The surface we are looking at belongs to a type II toxin-antitoxin system RelE/ParE family toxin from Alphaproteobacteria. It is formed by a short strand and two helices, with a hydrophobic patch ringed by acidic side chains.

Here is the target: MKPYRVRYRPQAEADLDAIHDWLANVASTSRADAYVDQIIAHCDSFADLPHRGTMRDDLAPGLRTTPWRKRLTIGFRVFEEVREVAVVFIAWRGRNIDDIAELD

And here is the starting design, a 72-residue minibinder: MKKNEFLNIPEYKKVFRELMRLKREAKEAVKKDPKKARELVKEILEIGKEYPEKEHMAKRLARLILAELAAA

A model of the two together, with the target as the first chain:
Amino acid sequence: MKPYRVRYRPQAEADLDAIHDWLANVASTSRADAYVDQIIAHCDSFADLPHRGTMRDDLAPGLRTTPWRKRLTIGFRVFEEVREVAVVFIAWRGRNIDDIAELD
Amino acid sequence: MKKNEFLNIPEYKKVFRELMRLKREAKEAVKKDPKKARELVKEILEIGKEYPEKEHMAKRLARLILAELAAA
């Protein structure tokens, strides 16, 4: 069975950009690079275990969410036919994600 | 470098980091050196052409910087 491939939707890339920008401003670009690298590495692990997280069909069909390091909620969808995990958003905890689900 | 439809993990991280560097430099140049800011936008767009997986991000960043140039 082929492993899943992880892809990043435009909103998720914008979220990574915003997280990087924030951390670069409050700390350093080096720390921002490292933090984003860790987020990307974690998301890439979905290739091996794609059916993780909490199902949030109430927000959008097929949406799953998982927390990361108490600060972030990562939203993703699994597409079985193409064996792809699409990272849809990467949001600070408490952020309103209803608008993000509609972009799906 | 030839186009690569899908980046491996180290390449994805490296290209993302380079785009962030170029974005920050371009935004810093918008008011004091708008010609440099436009040159950096071209570099951002070239990365999107070289790495198709990053094309959407590159275009978004370019649009942001060009909008700041127009407002300046």
């Amino acid at each position: 069975m082929k492993p899943y491939r992880v892809r990043y939707r435009p909103q998720a890339e914008a979220d990574l950009d915003a997280i990087h920008d924030w951390l670069a401003n409050v700390a350093s670009t080096s720390r921002a690079d490292a933090y984003v690298d860790q987020i990307i590495a974690h998301c890439d692990s979905f290739a091996d275990l794609p059916h993780r997280g909490t199902m949030r069909d109430d927000l959008a069909p097929g949406l799953r969410t998982t927390p990361w390091r108490k600060r972030l909620t990562i939203g993703f969808r699994v597409f079985e036919e193409v064996r792809e995990v699409a990272v849809v958003f990467i949001a600070w905890r408490g952020r309103n994600i209803d608008d993000i689900a509609e972009l799906d | 470098m030839k186009k690569n439809e899908f980046l491996n993990i180290p390449e994805y991280k490296k290209v993302f980091r380079e785009l962030m560097r170029l974005k920050r430099e371009a935004k810093e140049a918008v008011k004091k050196d708008p010609k440099k800011a436009r040159e950096l936008v071209k570099e951002i767009l070239e990365i999107g052409k070289e790495y198709p997986e990053k094309e959407h991000m590159a275009k978004r960043l370019a649009r942001l910087i060009l909008a700041e140039l127009a407002a300046a």

Every structure and effect I describe came from computer prediction of the interface, not from measurement.

At the start, the binder's first helix laid Tyr12 and Phe16 on the hydrophobic patch, while basic residues from its first and third helices paired with the surrounding acids. A script chose the replacements, and each candidate was built on, and compared with, the running best.

## Candidate 1

Introduce Lys13→Ala, Arg24→Ala and Glu53→Gln, and what you got was a decline in predicted binding. In the first helix, Ala13 kept target Ile40 but no longer reached Asp37. Ala24 gave up a salt bridge to target Asp21 and a hydrogen bond to Asn25. Position 53, in the third helix, only grazed the target either way. The lost polar contacts may have mattered, but no replacement was tested alone.

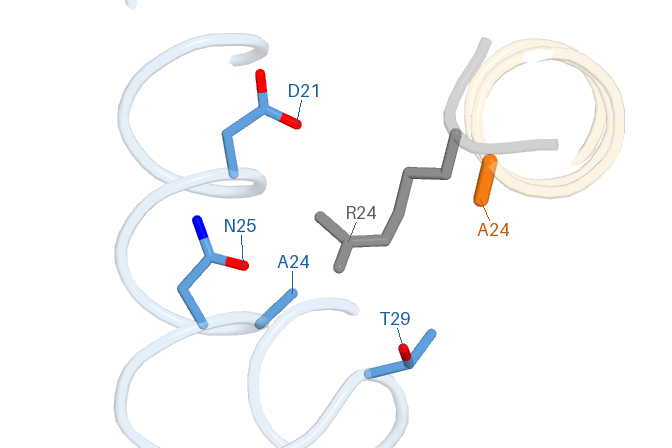
Arg24→Ala near target Asp21 and Asn25, with the old side chain gray, the new one orange and target residues blue. Each close-up shows one of several predicted models, with close polar atoms joined by dashes; some don't hold up in repeat predictions, and the text doesn't count them.

## Candidate 2

Introducing Arg17→His, Met20→Leu and Arg60→Ile into the binder sharply decreased its predicted affinity. In the first helix, Arg17 had paired with target Asp33 and Asp37, and Met20 had rested on target Asp17 and His20. Arg60 had bridged to that same Asp17 from the third helix. The candidate could not be placed reliably, so I can only infer that removing positive charge opposite these acids was costly.

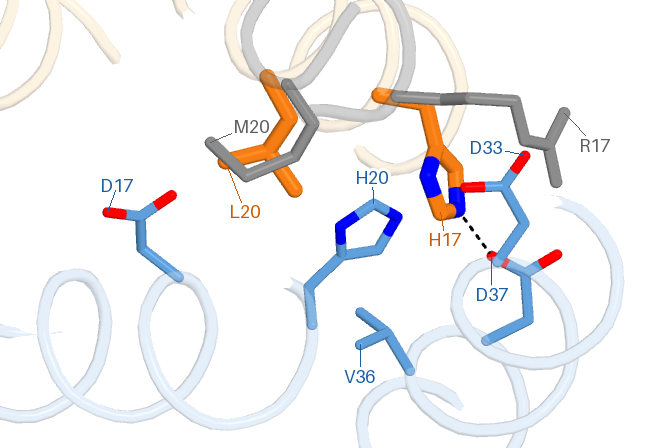
Arg17→His and Met20→Leu, with target Asp17, His20, Asp33 and Asp37.

## Candidate 3

Computed for Phe6→Trp, Arg24→Ser and Arg60→Lys: much weaker binding, with no dependable bound arrangement. Phe6, in the binder's opening loop, had leaned on target Arg7. Tryptophan is bulkier, serine cannot reproduce Arg24's salt bridge, and lysine keeps Arg60's charge without its broad guanidinium group. Any of these could have contributed.

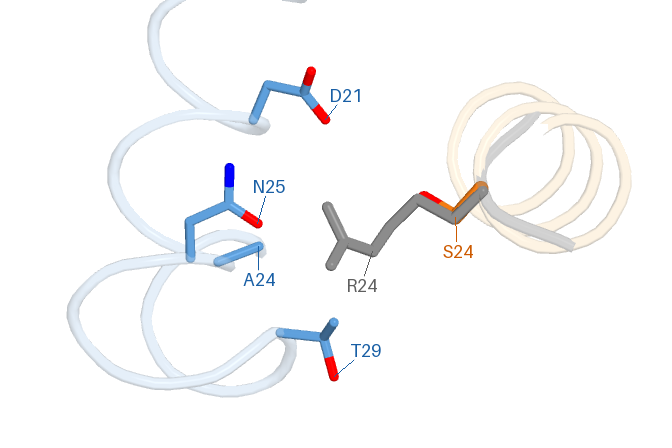
Arg24→Ser, overlaid on the earlier design's pose, near target Asp21 and Asn25.

## Candidate 4

Phe16→Asn, Lys23→Glu and Arg24→Ile: a far worse binder, by prediction. Phe16 had covered target Leu16 and Val36, and Lys23, further along the first helix, had paired with target Asp17 and Asp21. The new contacts were uncertain, but a polar amide on a greasy patch and an acid facing acids both looked like poor matches.

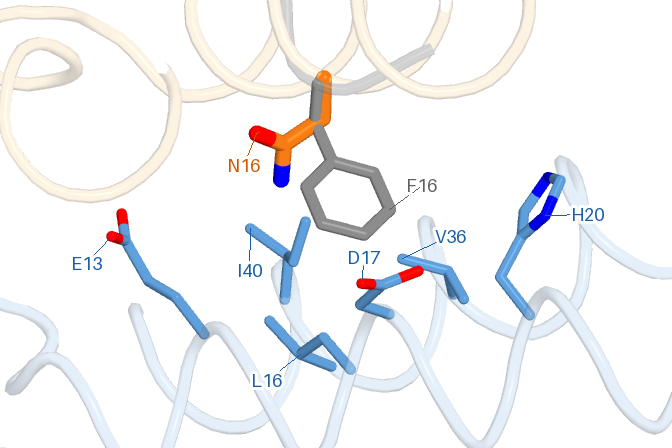
Phe16→Asn, overlaid on the earlier design's pose, near target Leu16, Val36 and Ile40.

## Candidate 5

Introduce Arg60→Asn alone, and modelled binding declined. The arginine had lain against target Ala14 and formed a salt bridge with Asp17, whereas the short, neutral asparagine made no lasting contact. Binder Arg24 also lost its bridge to target Asp21. Here we had an isolated replacement, and it suggested that position 60 benefited from reach and positive charge.

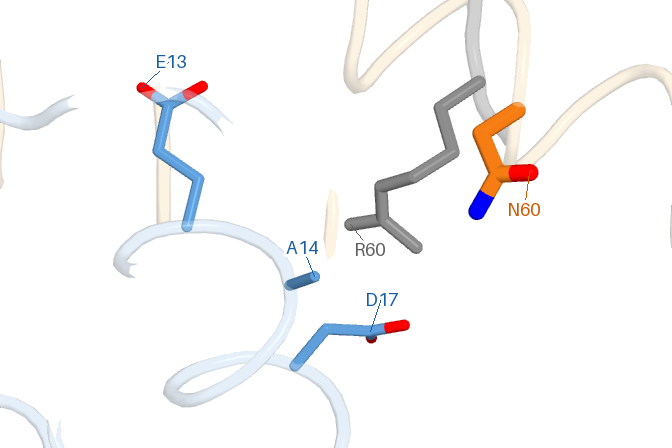
Arg60→Asn opposite target Glu13, Ala14 and Asp17.

## Candidate 6

Introducing Phe16→Val, Lys54→Arg and Met57→Phe greatly decreased the computed affinity. In the third helix, Lys54 had paired with target Glu13 and Met57 had nestled against it. No trustworthy complex emerged. Valine may have underfilled the hydrophobic patch, or the new ring at 57 may have crowded its neighbours. The starting design remained the running best.

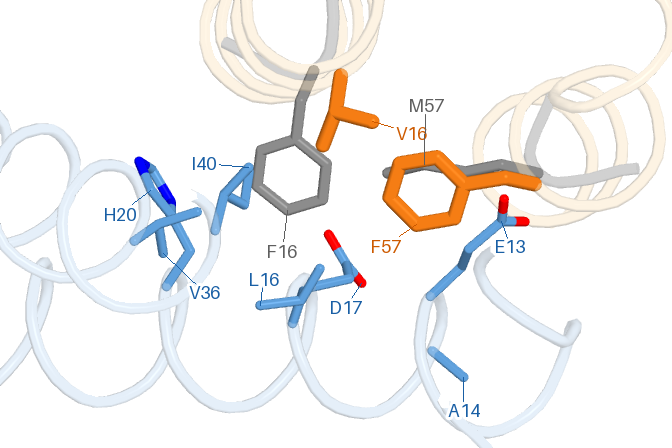
Phe16→Val and Met57→Phe, with target Glu13, Leu16 and Val36.

## Candidate 7

Computed for Ile9→Ala: much tighter binding to the target. This residue, early in the first helix, touched target Asp44 both before and after. The gains came elsewhere: binder Glu5 made a backbone hydrogen bond to target Arg7, Lys13 met target Ala41, and Arg24 met target Thr29. My reading is that trimming a branched hydrophobic side chain beside an acid let the helix settle more snugly. This became the running best.

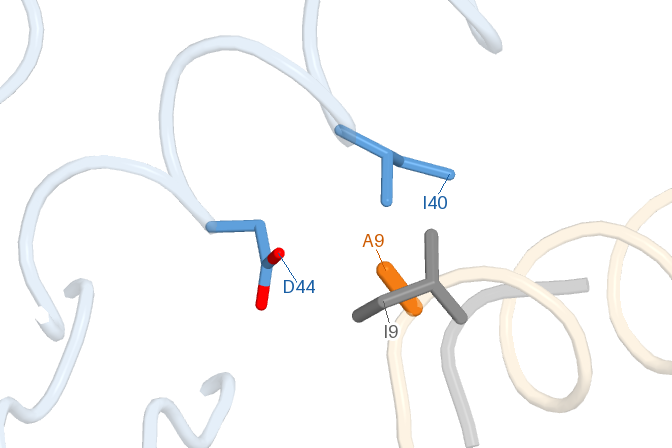
Ile9→Ala beside target Ile40 and Asp44.

## Candidate 8

Met1→Asn, Lys13→Ala and Leu64→Glu: a better predicted binder. The N-terminal residue stayed clear of the target, and Ala13 kept target Ile40 while losing Asp37 and Ala41. Glu64, in the third helix, brought a negative charge near target Asp17. Binder Phe6 also left target Arg7, and Arg17 lost its bridge to target Asp33.

These contacts did not explain the gain, and no single replacement could take the credit. Notice that Lys13→Ala had also been part of Candidate 1, with different partners. All three replacements went forward in the new running best.

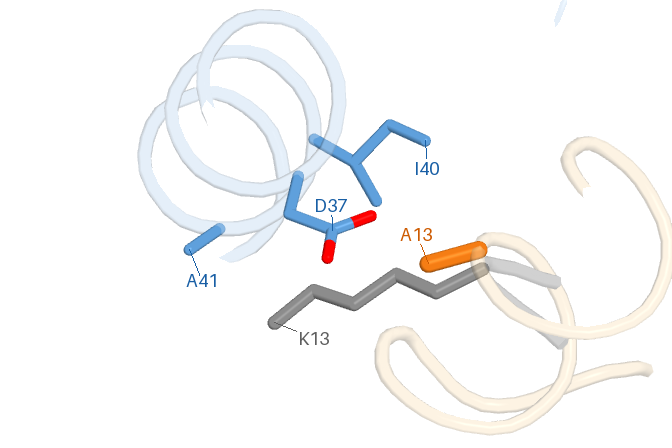
Lys13→Ala facing target Asp37, Ile40 and Ala41.

## Candidate 9

Introduce Phe6→His, Ala9→Leu and Phe16→Tyr, and what you got was a steep decline in predicted binding, with no credible placement. Phe6 had by now been resting on target Arg5, and Phe16 on target Leu16, His20 and Val36. Leucine restored bulk where trimming had helped, and tyrosine added a hydroxyl at a largely nonpolar site. Both were plausible causes, though neither was isolated.

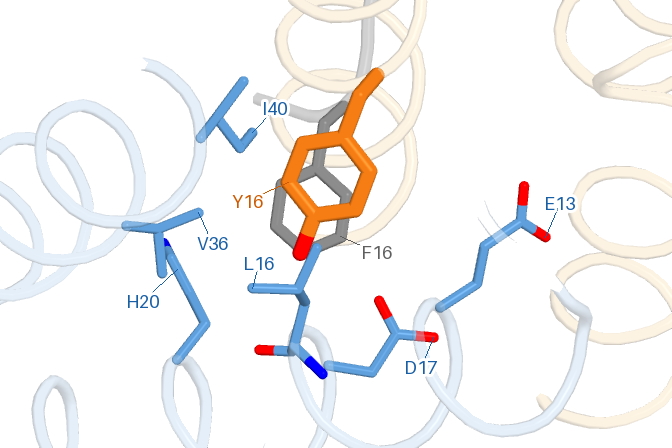
Phe16→Tyr among target Leu16, His20 and Val36.

## Candidate 10

Introducing Phe6→Tyr into the binder left its predicted affinity essentially unchanged. Where phenylalanine had touched target Arg5, tyrosine stretched along Arg5, Val6 and Arg7 and hydrogen-bonded to the Val6 backbone. The strand apparently accepted either ring, but the added contacts brought no clear benefit, and the replacement was not kept.

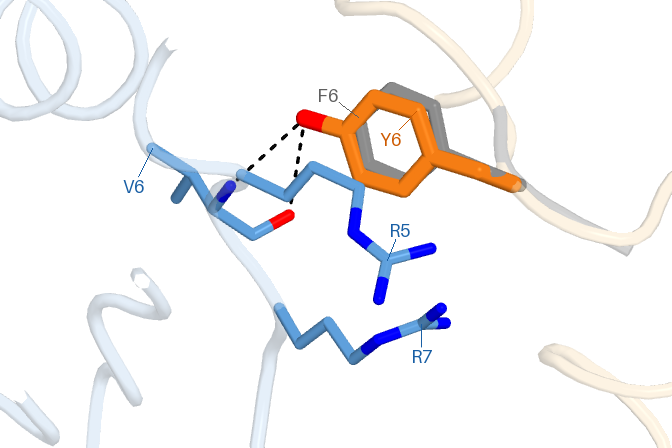
Phe6→Tyr alongside target Arg5, Val6 and Arg7.

## Candidate 11

Computed for Ala9→Leu, Phe16→Tyr and Arg60→Leu: far weaker binding, with the binder's position unresolved. Leucine at 60 could not preserve the salt bridge to target Asp17. The other two replacements recurred from Candidate 9, which deepened the suspicion against them without telling us which, if either, was responsible.

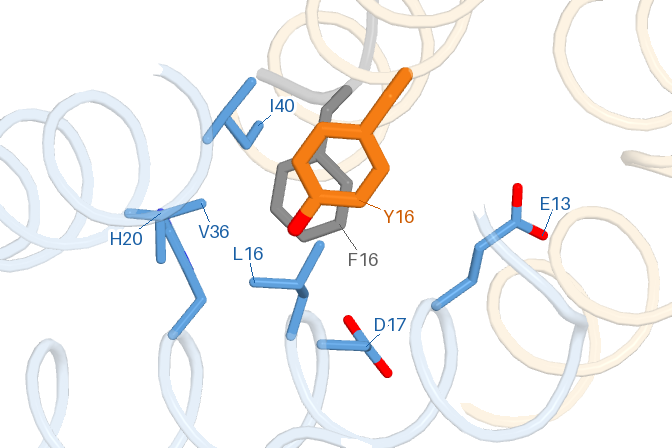
Phe16→Tyr with target Leu16, His20, Val36 and Ile40.

## Candidate 12

Leu61→Arg: a much worse binder in the prediction. This third-helix leucine had only brushed target Asp17. Arginine formed a salt bridge with it, and binder Glu64 no longer sat close to that acid. Those changes looked favourable, so the contacts did not account for the result. Perhaps the leucine supported the packing of the binder's own helices.

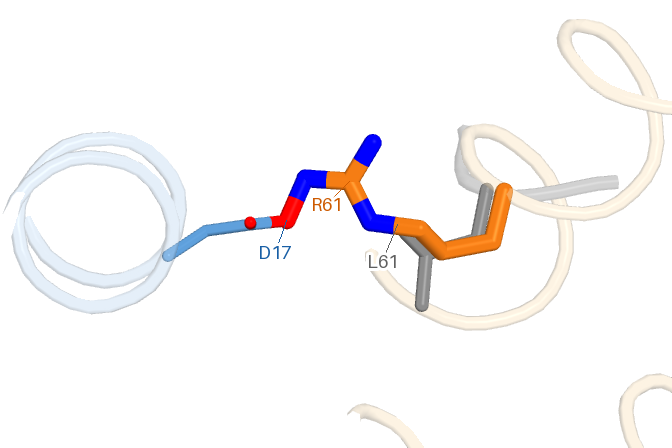
Leu61→Arg next to target Asp17.

## Candidate 13

Introduce Lys54→Glu, and you got no real shift in computed binding. A salt bridge with target Glu13 became a close approach of like charges. Elsewhere, contacts were traded: binder Met57 gained target Asp17, for example, while Glu5 lost its hydrogen bond to target Arg7. Either the original bridge contributed little or the rearrangement compensated. The running best kept its lysine.

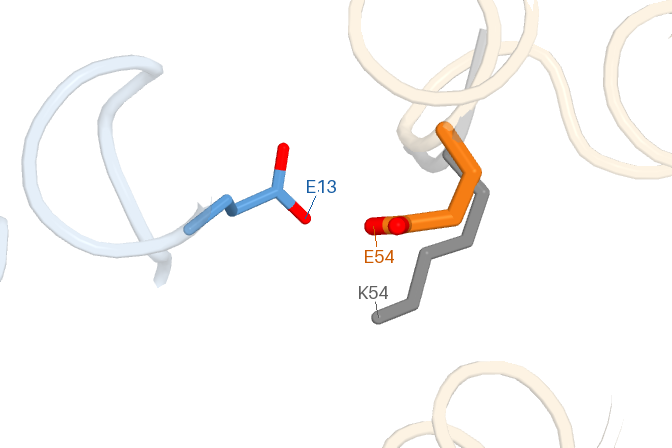
Lys54→Glu opposite target Glu13.

## Candidate 14

Introducing Arg17→Ile markedly decreased the binder's predicted affinity. Arginine had lain against target Asp33 and Asp37, forming a salt bridge with the latter. The binder now sat differently, with isoleucine against target Tyr8, Glu13, Leu16 and Ile40. I take this to mean that the arginine had helped hold the first helix in register, and that a hydrophobic residue there was drawn toward the nonpolar patch.

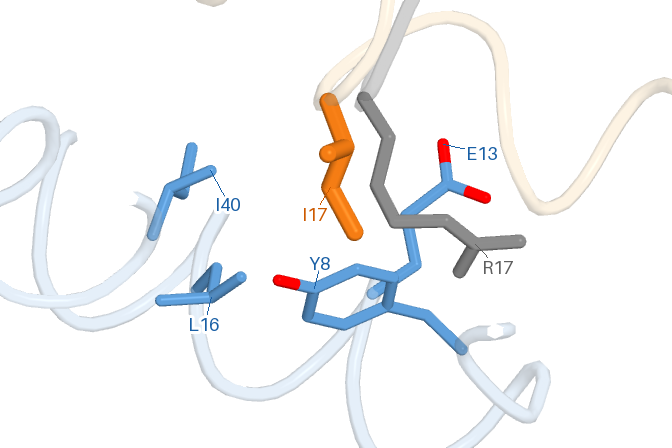
Arg17→Ile, with the old binder overlaid on the new pose, near target Tyr8, Glu13, Leu16 and Ile40.

## Candidate 15

Computed for Lys36→Arg: practically unaltered binding. Neither side chain made sustained contact with the target from this spot in the second helix, although binder Phe6 regained target Arg7. That seemed reasonable for a charge-preserving swap away from the interface, and it was not carried forward.

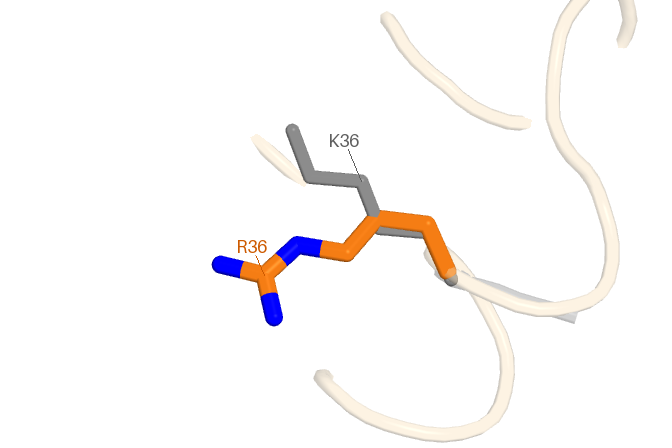
Lys36→Arg, with no target residue near enough to draw.

## Candidate 16

Arg24→Ile: no appreciable change in predicted binding. The salt bridge to target Asp21 and the hydrogen bond to Asn25 disappeared, and isoleucine merely skimmed target His20 and Thr29. Arg24 therefore seemed dispensable, at least in this background, hinting that the losses in Candidates 1, 3 and 4 owed more to their other replacements. The running best stood.

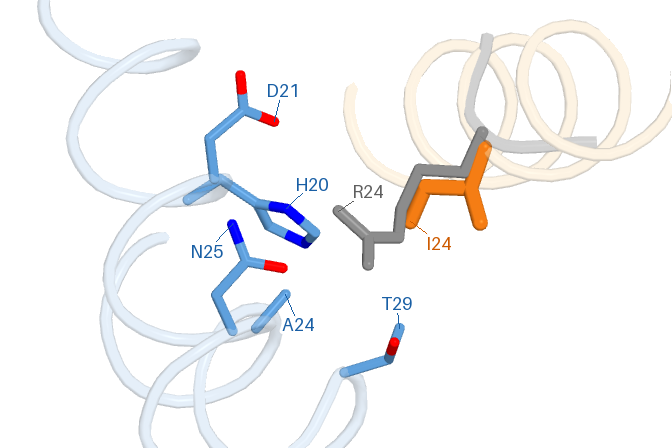
Arg24→Ile near target His20, Asp21, Asn25 and Thr29.

## The design and its lessons

The overall best was Candidate 8, carrying Met1→Asn, Ile9→Ala, Lys13→Ala and Leu64→Glu. It was predicted to bind far better than the start, with a confidently modelled interface.

Here is its sequence: NKKNEFLNAPEYAKVFRELMRLKREAKEAVKKDPKKARELVKEILEIGKEYPEKEHMAKRLAREILAELAAA

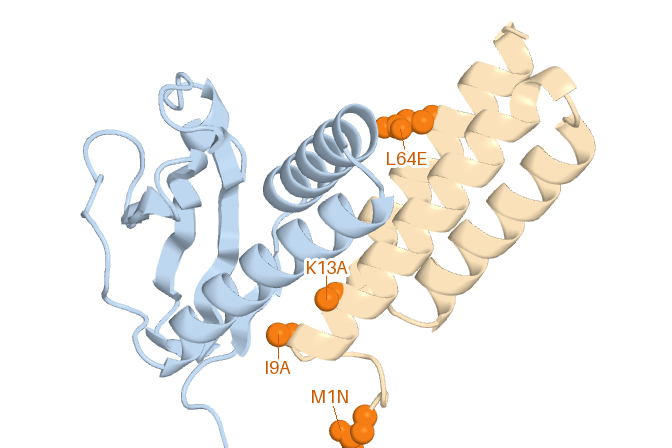
The final complex, with the target pale blue, the binder pale orange and side chains that differ from the start as orange spheres.

So what did this target want? The predictions favoured a helix with a hydrophobic centre: binder Tyr12 on target Tyr8 and Ile40, with a hydrogen bond to Glu13; Phe16 on target Leu16, His20 and Val36; and Met20 on target Asp17 and His20. Every candidate that replaced Phe16 fared far worse, though always with other replacements present. Tyr12 was never varied, and Met20 never alone.

Around that centre, they favoured long, positive side chains, most clearly binder Arg17 facing target Asp37 and Arg60 facing target Asp17. Binder Lys23 paired with target Asp17 and Asp21 but was not tested by itself. They also favoured a small residue at binder position 9, where alanine gave the only gain traceable to one replacement. Binder positions 6, 24, 36 and 54 each tolerated the single replacement tried.

The predictions argued against restoring bulk at binder position 9, stripping the charge from 17 or 60, and trading Leu61 for arginine, even when that offered a new salt bridge.